Engineer: The target is a TIGR03757 family integrating conjugative element protein from Halorhodospira.

Target sequence: MMRRCLPPLLLITLAPLVAWADQRIEVFVADEKTETKARQAASSQAAIYRVDQVQQRLRALESQLPDDPDEALDQARRSLNEAEKQRLEEALRAVALAVGLGIDQVPAVVIDRAAVVYGTTDPGEARQYLREAKDVP

Starting antibody Fv, numbered sequentially along each chain: VH: EVQLVQSGAEVKKPGSSVKVSCKASGYTFTNYFMNWVRQAPGQGLEWMGEIVVKLGFAFYAQKFQGRVTITADKSTSTAYMELSSLRSEDTAVYYCARGDTYYDPYAGYGYWGQGTTVTVSS VL: DIQMTQSPSSLSASVGDRVTITCRISENIVWFLAWYQQKPGKAPKLLIYAVDTLADGVPSRFSGSGSGTDFTLTISSLQPEDFATYYCQHSYRFPFTFGQGTKLEIK

Predicted structure:
């Protein structure tokens, strides 16, 4: 027998219709396929982060890099042209965000940095899962 | 009360280095990113870089890559920015600013240090 | 690099006036836009973040709006303490950049 608490309307009334339009959505993905799905689902309303780009970019240089990870990153930064350095820095920031938010699976949808939903790239689907999860004791 | 208190003004010769400190209090230091922004006399604001304090990862505007080092000491809640190979055009006020957070969905620099004037002259 | 162009570069206005400052951005920055106020000799002060969210302690006469590439800061009725320089900023992609500033002067 499933118990239903007072309706999740309490959560919605704390975040009215404006909050639905103004939610800050961040989507973390690890490949081009899921990135494409995330962009199709989110349109222009979500920030989308690739967490695989550091490894991909370092792998392209692996024969030239020292074994020590910190030394390897420093040498990669010195070996890249300016545009490539900027993309590596952005890739590093995406990983740092994922780690700091405690994201350990992808794809992941982060809503207002208050909730994380795994296994989807679609913000609408993520919001529906959160609604259903609050209804299950 | 959140406060960011920076080290005092510095006068430097060209070719030398400067290290500016930013002591944070009134909040959990590791929960926020720290940014460094400078402003030359009569000019606008220029972002220099950011550190993810929790992880110790620093990111730099390309203009400063190779000359700037941003660090944080979690035990003293202090961030540092070191700029090397100083030139006259590095004369500016240098600010630390508390940036993004893992626990607050809002972006923006809500708290700033008082600024550190660095004058580079021969 | 993302280009940010503020308009106007300066303006003169009277206490009680409605003032609009615009920031045009070279690409879609989602919601990563903030507005700052700076008075001479002081650090910048956050007014608006995430396009339209008022920072704590900022008077309600300040508001932000816009989407995509065009954003606006509005002061609905100028007060004497509002004469300052205003900056927009994005934090979407590196390098994070500020607009060149708008100086608001008393007429």

Analyst: All structures and outcomes here come from prediction, with no binding measurements behind them.

Engineer: The first design is heavy Y106M + light D52N. The tyrosine rests against target R24, and the aspartate sits near the like-charged target D22. Is it predicted to improve on the parent sequence?

Analyst: No, it is a large step backward, with no reliable docking. Losing the ring may outweigh any relief from repulsion, but the two effects can't be separated.

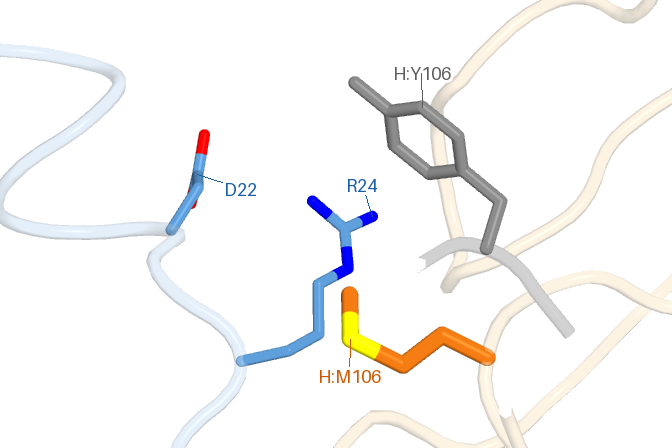
Heavy Y106M overlaid on the parent pose near target D22 and R24, with old side chains gray, new ones orange and target residues blue. In every panel, a dashed line is a polar contact in that particular model; the text counts only contacts that most of the models share.

Engineer: Next is heavy F59P + D100Q + Y102N. F59 touches target E89, L92 and R93; D100 forms salt bridges with target R93 and R113; Y102 meets target L97, G100 and L101. How does predicted binding compare?

Analyst: It is far worse, and the placement is uncertain. Removing two rings and a charge together probably strips away too much.

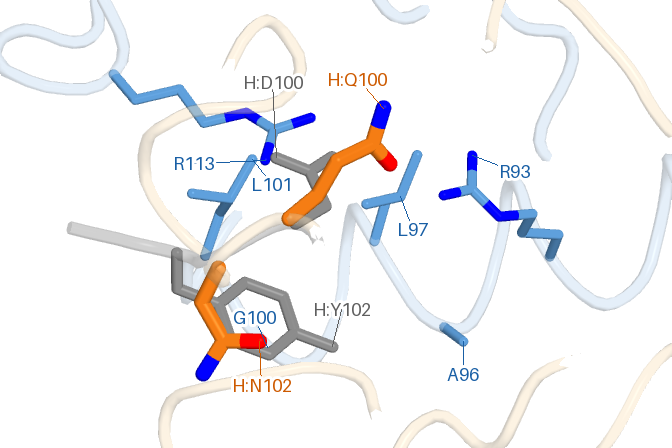
Heavy Y102N + D100Q overlaid on the parent pose near target R93, L97 and R113.

Engineer: Suppose we try heavy L55Y + light P95I. The leucine contacts target A96 and V99, while the proline grazes target Q86. An upgrade?

Analyst: No, a large predicted downgrade, without a dependable pose. Tyrosine may be too bulky, or the light loop may need proline's rigidity.

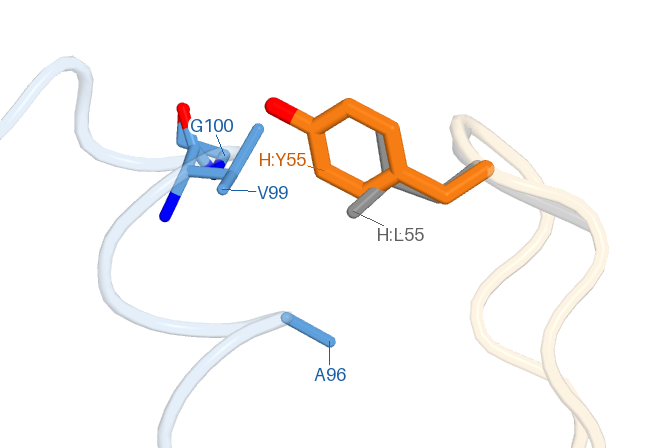
Heavy L55Y overlaid on the parent pose beside target A96, V99 and G100.

Engineer: Is heavy T101K + Y102H + P105H an improvement? T101's backbone hydrogen-bonds to target R113, Y102 lies against target L97, G100 and L101, and P105 touches target D112.

Analyst: No, the prediction is much poorer, and no clear complex emerges. Lysine near an arginine could be unfavorable, as could reshaping CDR-H3.

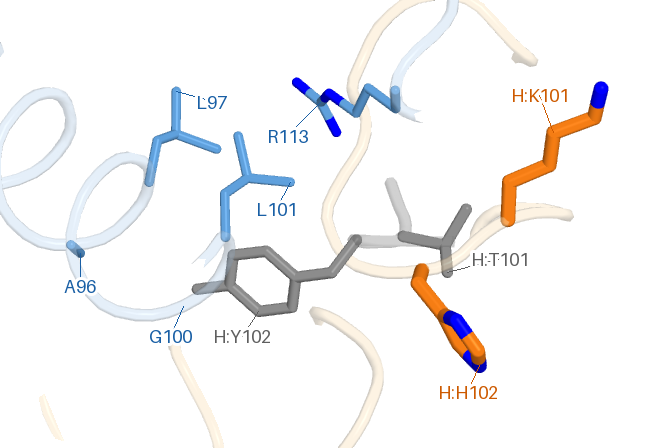
Heavy Y102H + T101K overlaid on the parent pose near target L97, L101 and R113.

Engineer: How does heavy L55I + F59E + light D52G compare? Those positions adjoin target A96 and V99; E89, L92 and R93; and D22, respectively.

Analyst: It is expected to bind far worse, and its position is unresolved. One plausible cause is trading a ring for a negative charge beside target E89.

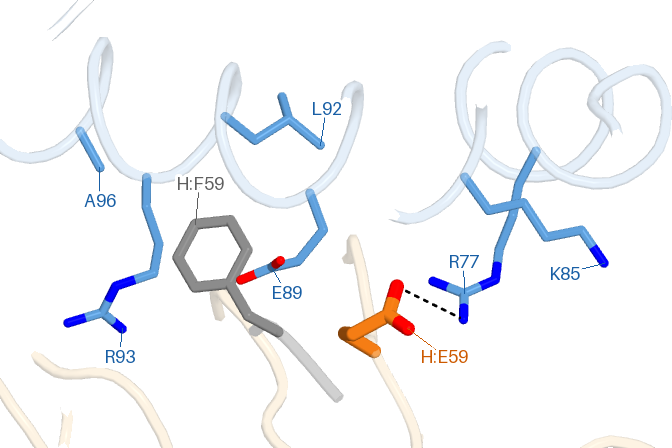
Heavy F59E with target E89, L92 and R93.

Engineer: Would light V30L + V51A + F94L be an upgrade? V30 touches target Q45 and A46, and V51 has no stable contact. F94 lies against target E89, E90 and R93, its backbone hydrogen-bonding to target Q86 and E90.

Analyst: Yes, a predicted upgrade, and it becomes the parent sequence. Light L30 meets target Q45 and A47, light A51 brushes target R24, and light L94 contacts target Q86 and E89.

The pose also shifts. Heavy L55 moves from target A96 and V99 to L92, and heavy F57 reaches target L88. That hydrophobic fit may explain the gain, despite heavy E50 approaching target E89, but no single replacement can take credit.

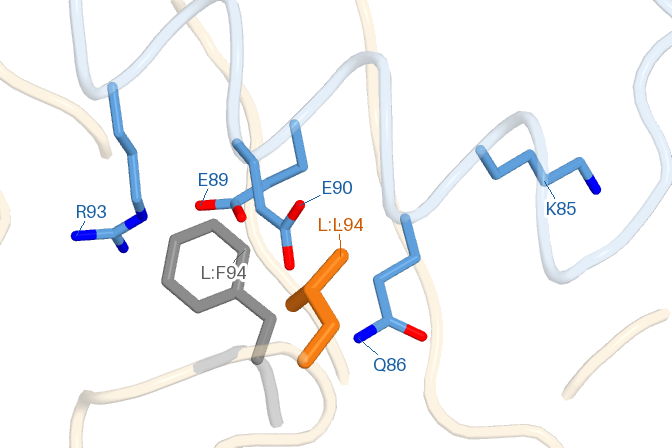
Light F94L with target Q86, E89, E90 and R93.

Engineer: Does heavy L55V + D100L improve on that? L55 now rests on target L92, and D100 no longer has a steady partner.

Analyst: Yes, it is a predicted improvement, and both replacements carry forward. Heavy V55 keeps target L92, while heavy L100 makes no lasting contact. Elsewhere, heavy Q65 hydrogen-bonds to target K85, heavy E50 touches target E89, and light R93 takes over target Q86 from light L94. Shedding an unpaired charge may help, though the local contacts don't explain the gain.

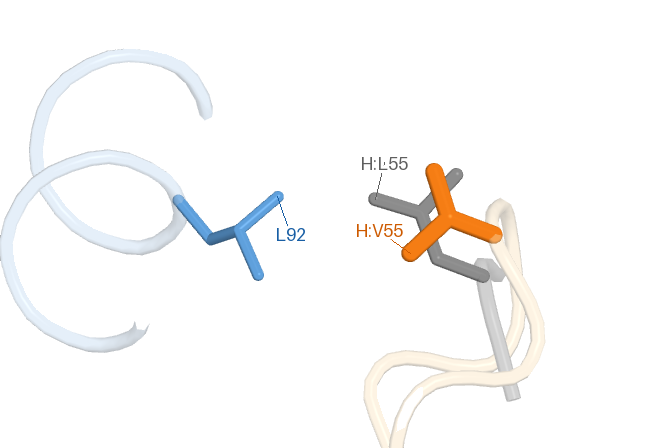
Heavy L55V beside target L92.

Engineer: Take heavy P105S + light F32S. The proline now nestles against target R93, A96 and L97, with a backbone hydrogen bond to that arginine. The phenylalanine covers target A47. How does it compare?

Analyst: Predicted binding is far worse, with no trustworthy arrangement. Small polar serines probably cannot replace those nonpolar surfaces.

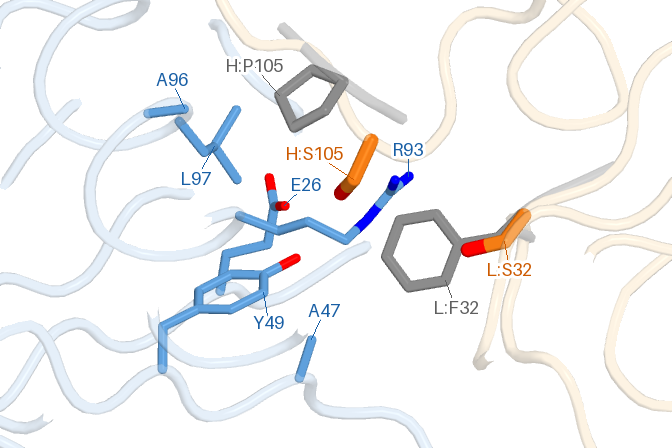
Heavy P105S + light F32S overlaid on the parent pose near target A47, R93, A96 and L97.

Engineer: Suppose we swap in light S91H + R93D. The serine skims target R93, and the light-chain arginine leans on target Q86. An upgrade?

Analyst: No, a large predicted downgrade. Light H91 finds no steady partner, and light D93 sits near target E90, suggesting repulsion. Heavy V55 and F59 also lose target L92, and heavy Q65 loses its hydrogen bond.

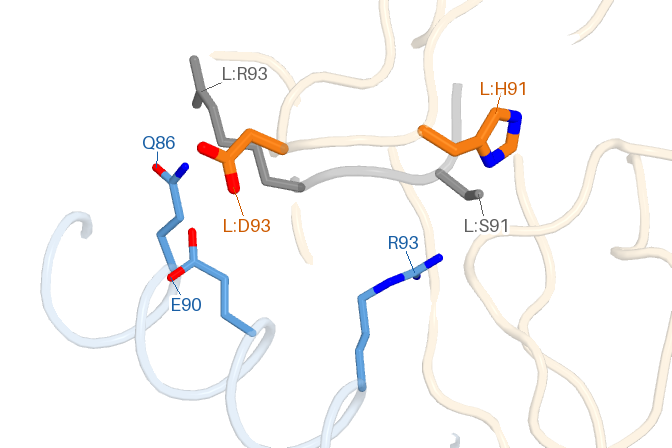
Light R93D + S91H with target Q86, E90 and R93.

Engineer: Is heavy V52Q + Y103V + light D52L an improvement? V52 touches target L92. Y103 contacts target V99 and G100 and shares a backbone hydrogen bond with target L97. Light D52 now forms a salt bridge with target R24.

Analyst: No, it is a big step backward in the prediction, with no convincing pose. Added polarity beside leucine, the missing ring and the lost charge could each contribute.

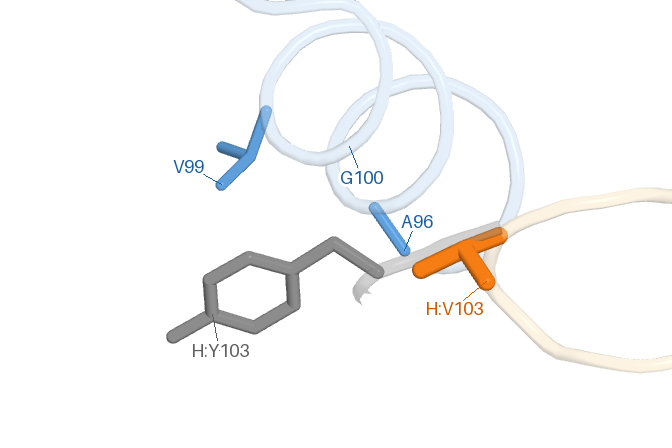
Heavy Y103V with target A96, V99 and G100.

Engineer: How does heavy Y103E + Y106W compare? Y103 holds target L97, V99 and G100, and Y106 now lies against target Y49, R93 and L97.

Analyst: It is modelled to bind far worse. Heavy E103 loses steady contact, while heavy W106 moves to target R24, E26 and R113, hydrogen-bonding to E26. Heavy V52 and V55 release target L92, though heavy F57 picks it up. The new contacts apparently cannot compensate for leaving the nonpolar patch around target L97.

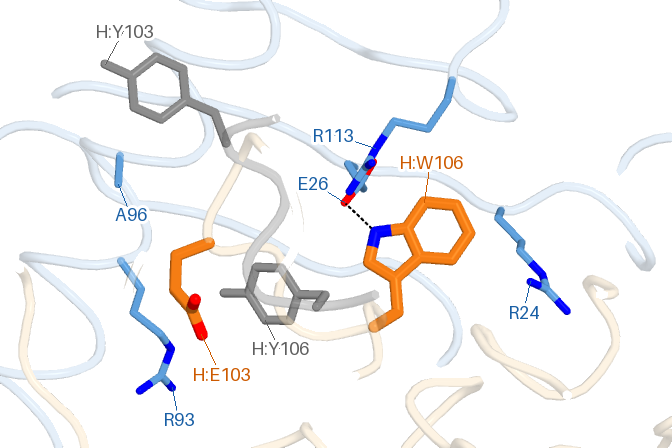
Heavy Y106W + Y103E near target R24, E26, R93 and R113, with the parent overlaid on the new pose.

Engineer: Would heavy F33M + light F96R be an upgrade? Both rings touch target R93; heavy F33 also meets target A96, and light F96 meets target E89.

Analyst: No, a predicted downgrade. Heavy M33 has no stable contact. Light R96 forms a salt bridge with target E89 but sits near target R93, which loses its bridge to heavy E50. With opposite charges so close, attracting one probably means repelling the other.

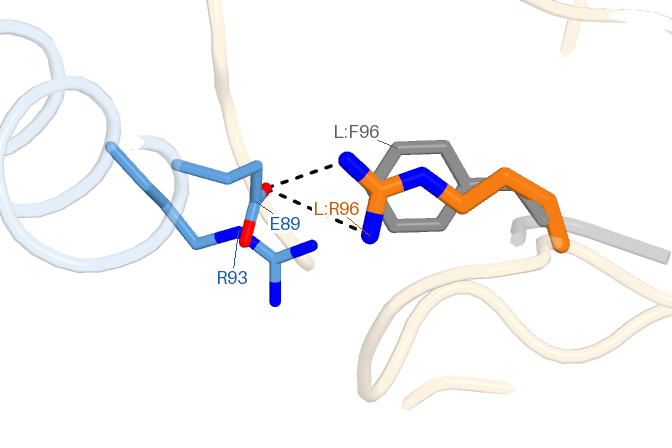
Light F96R with target E89 and R93.

Engineer: Is heavy F57I + Y102K + light F96T an improvement? F57 contacts target L73, L80 and L88, Y102 only grazes target G100, and light F96 touches target E89 and R93.

Analyst: No, it is predicted to be roughly equal, so the parent sequence stays. Heavy I57 meets target L88 and L92, heavy K102 still grazes target G100, and light T96 loses contact. Heavy E50's salt bridge goes, but light S91's backbone hydrogen-bonds to target R93 and heavy Y103 gains target A96. These exchanges may balance out.

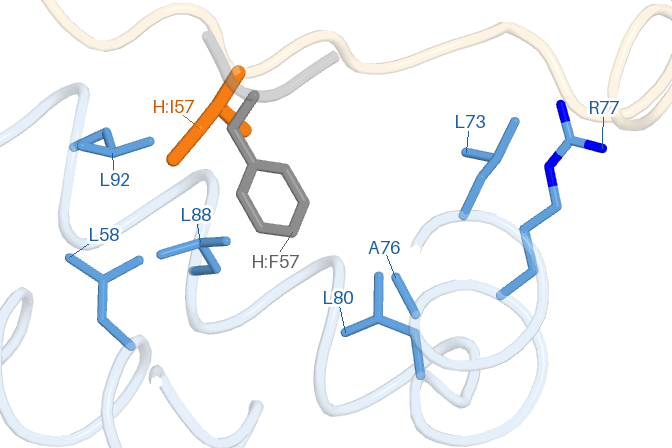
Heavy F57I with target L73, L80, L88 and L92.

Engineer: How does light W31F + F96W compare? W31 rests on target R24 and E26, and F96 on target E89 and R93.

Analyst: Predicted binding is far worse, and the docking is unreliable. Both remain aromatic, so size may matter: one ring system shrinks while the other grows.

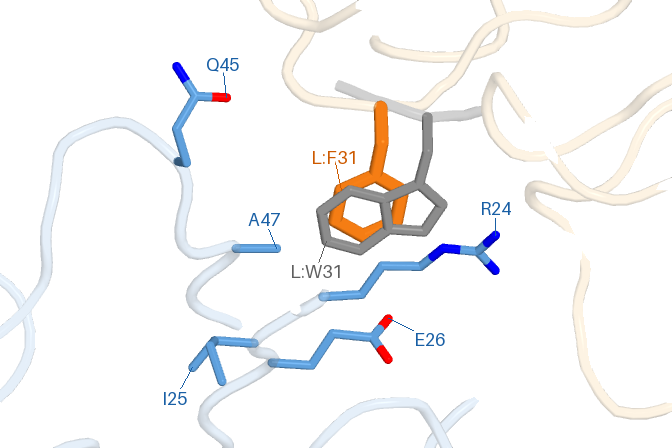
Light W31F with target R24, E26 and Q45.

Engineer: Suppose we use heavy D104E + light L30M. The aspartate touches target L97 and forms a salt bridge with target R113; the leucine contacts target Q45 and A47. An upgrade?

Analyst: No, a large predicted downgrade, with no settled pose. Both replacements are conservative, so extra reach or flexibility may be the problem.

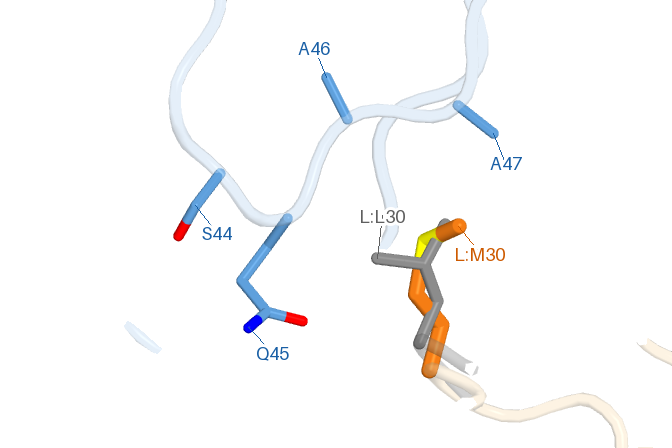
Light L30M with target Q45, A46 and A47.

Engineer: Which design is best overall, and what does this target want?

Analyst: Heavy L55V + D100L with light V30L + V51A + F94L has a confidently modelled interface and is predicted to bind far better than the start.

Its sequence is: VH: EVQLVQSGAEVKKPGSSVKVSCKASGYTFTNYFMNWVRQAPGQGLEWMGEIVVKVGFAFYAQKFQGRVTITADKSTSTAYMELSSLRSEDTAVYYCARGLTYYDPYAGYGYWGQGTTVTVSS VL: DIQMTQSPSSLSASVGDRVTITCRISENILWFLAWYQQKPGKAPKLLIYAADTLADGVPSRFSGSGSGTDFTLTISSLQPEDFATYYCQHSYRLPFTFGQGTKLEIK

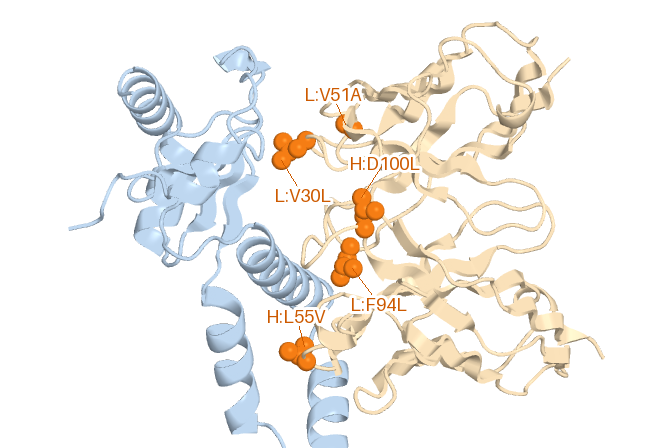
The final complex, with the target pale blue, the binder pale orange and side chains changed from the start as orange spheres.

Analyst: The predictions favor nonpolar side chains against the target's leucines: heavy V52, V55 and F59 at target L92, heavy F57 or possibly isoleucine at target L88, and heavy Y103, P105 and Y106 around target L97. Heavy F33 covers target R93 and A96, while light L30, W31 and F32 cover target R24, E26, Q45 and A47.

They also favor acidic partners for the target's arginines: light D52 for R24, heavy D104 for R113 and heavy E50 for R93, although that last bridge appears replaceable.

Avoid putting acid near target E90, arginine beside target R93, or polar residues in place of the main nonpolar contacts, and don't assume conservative replacements are safe. Since every design combines replacements, each individual preference remains an inference.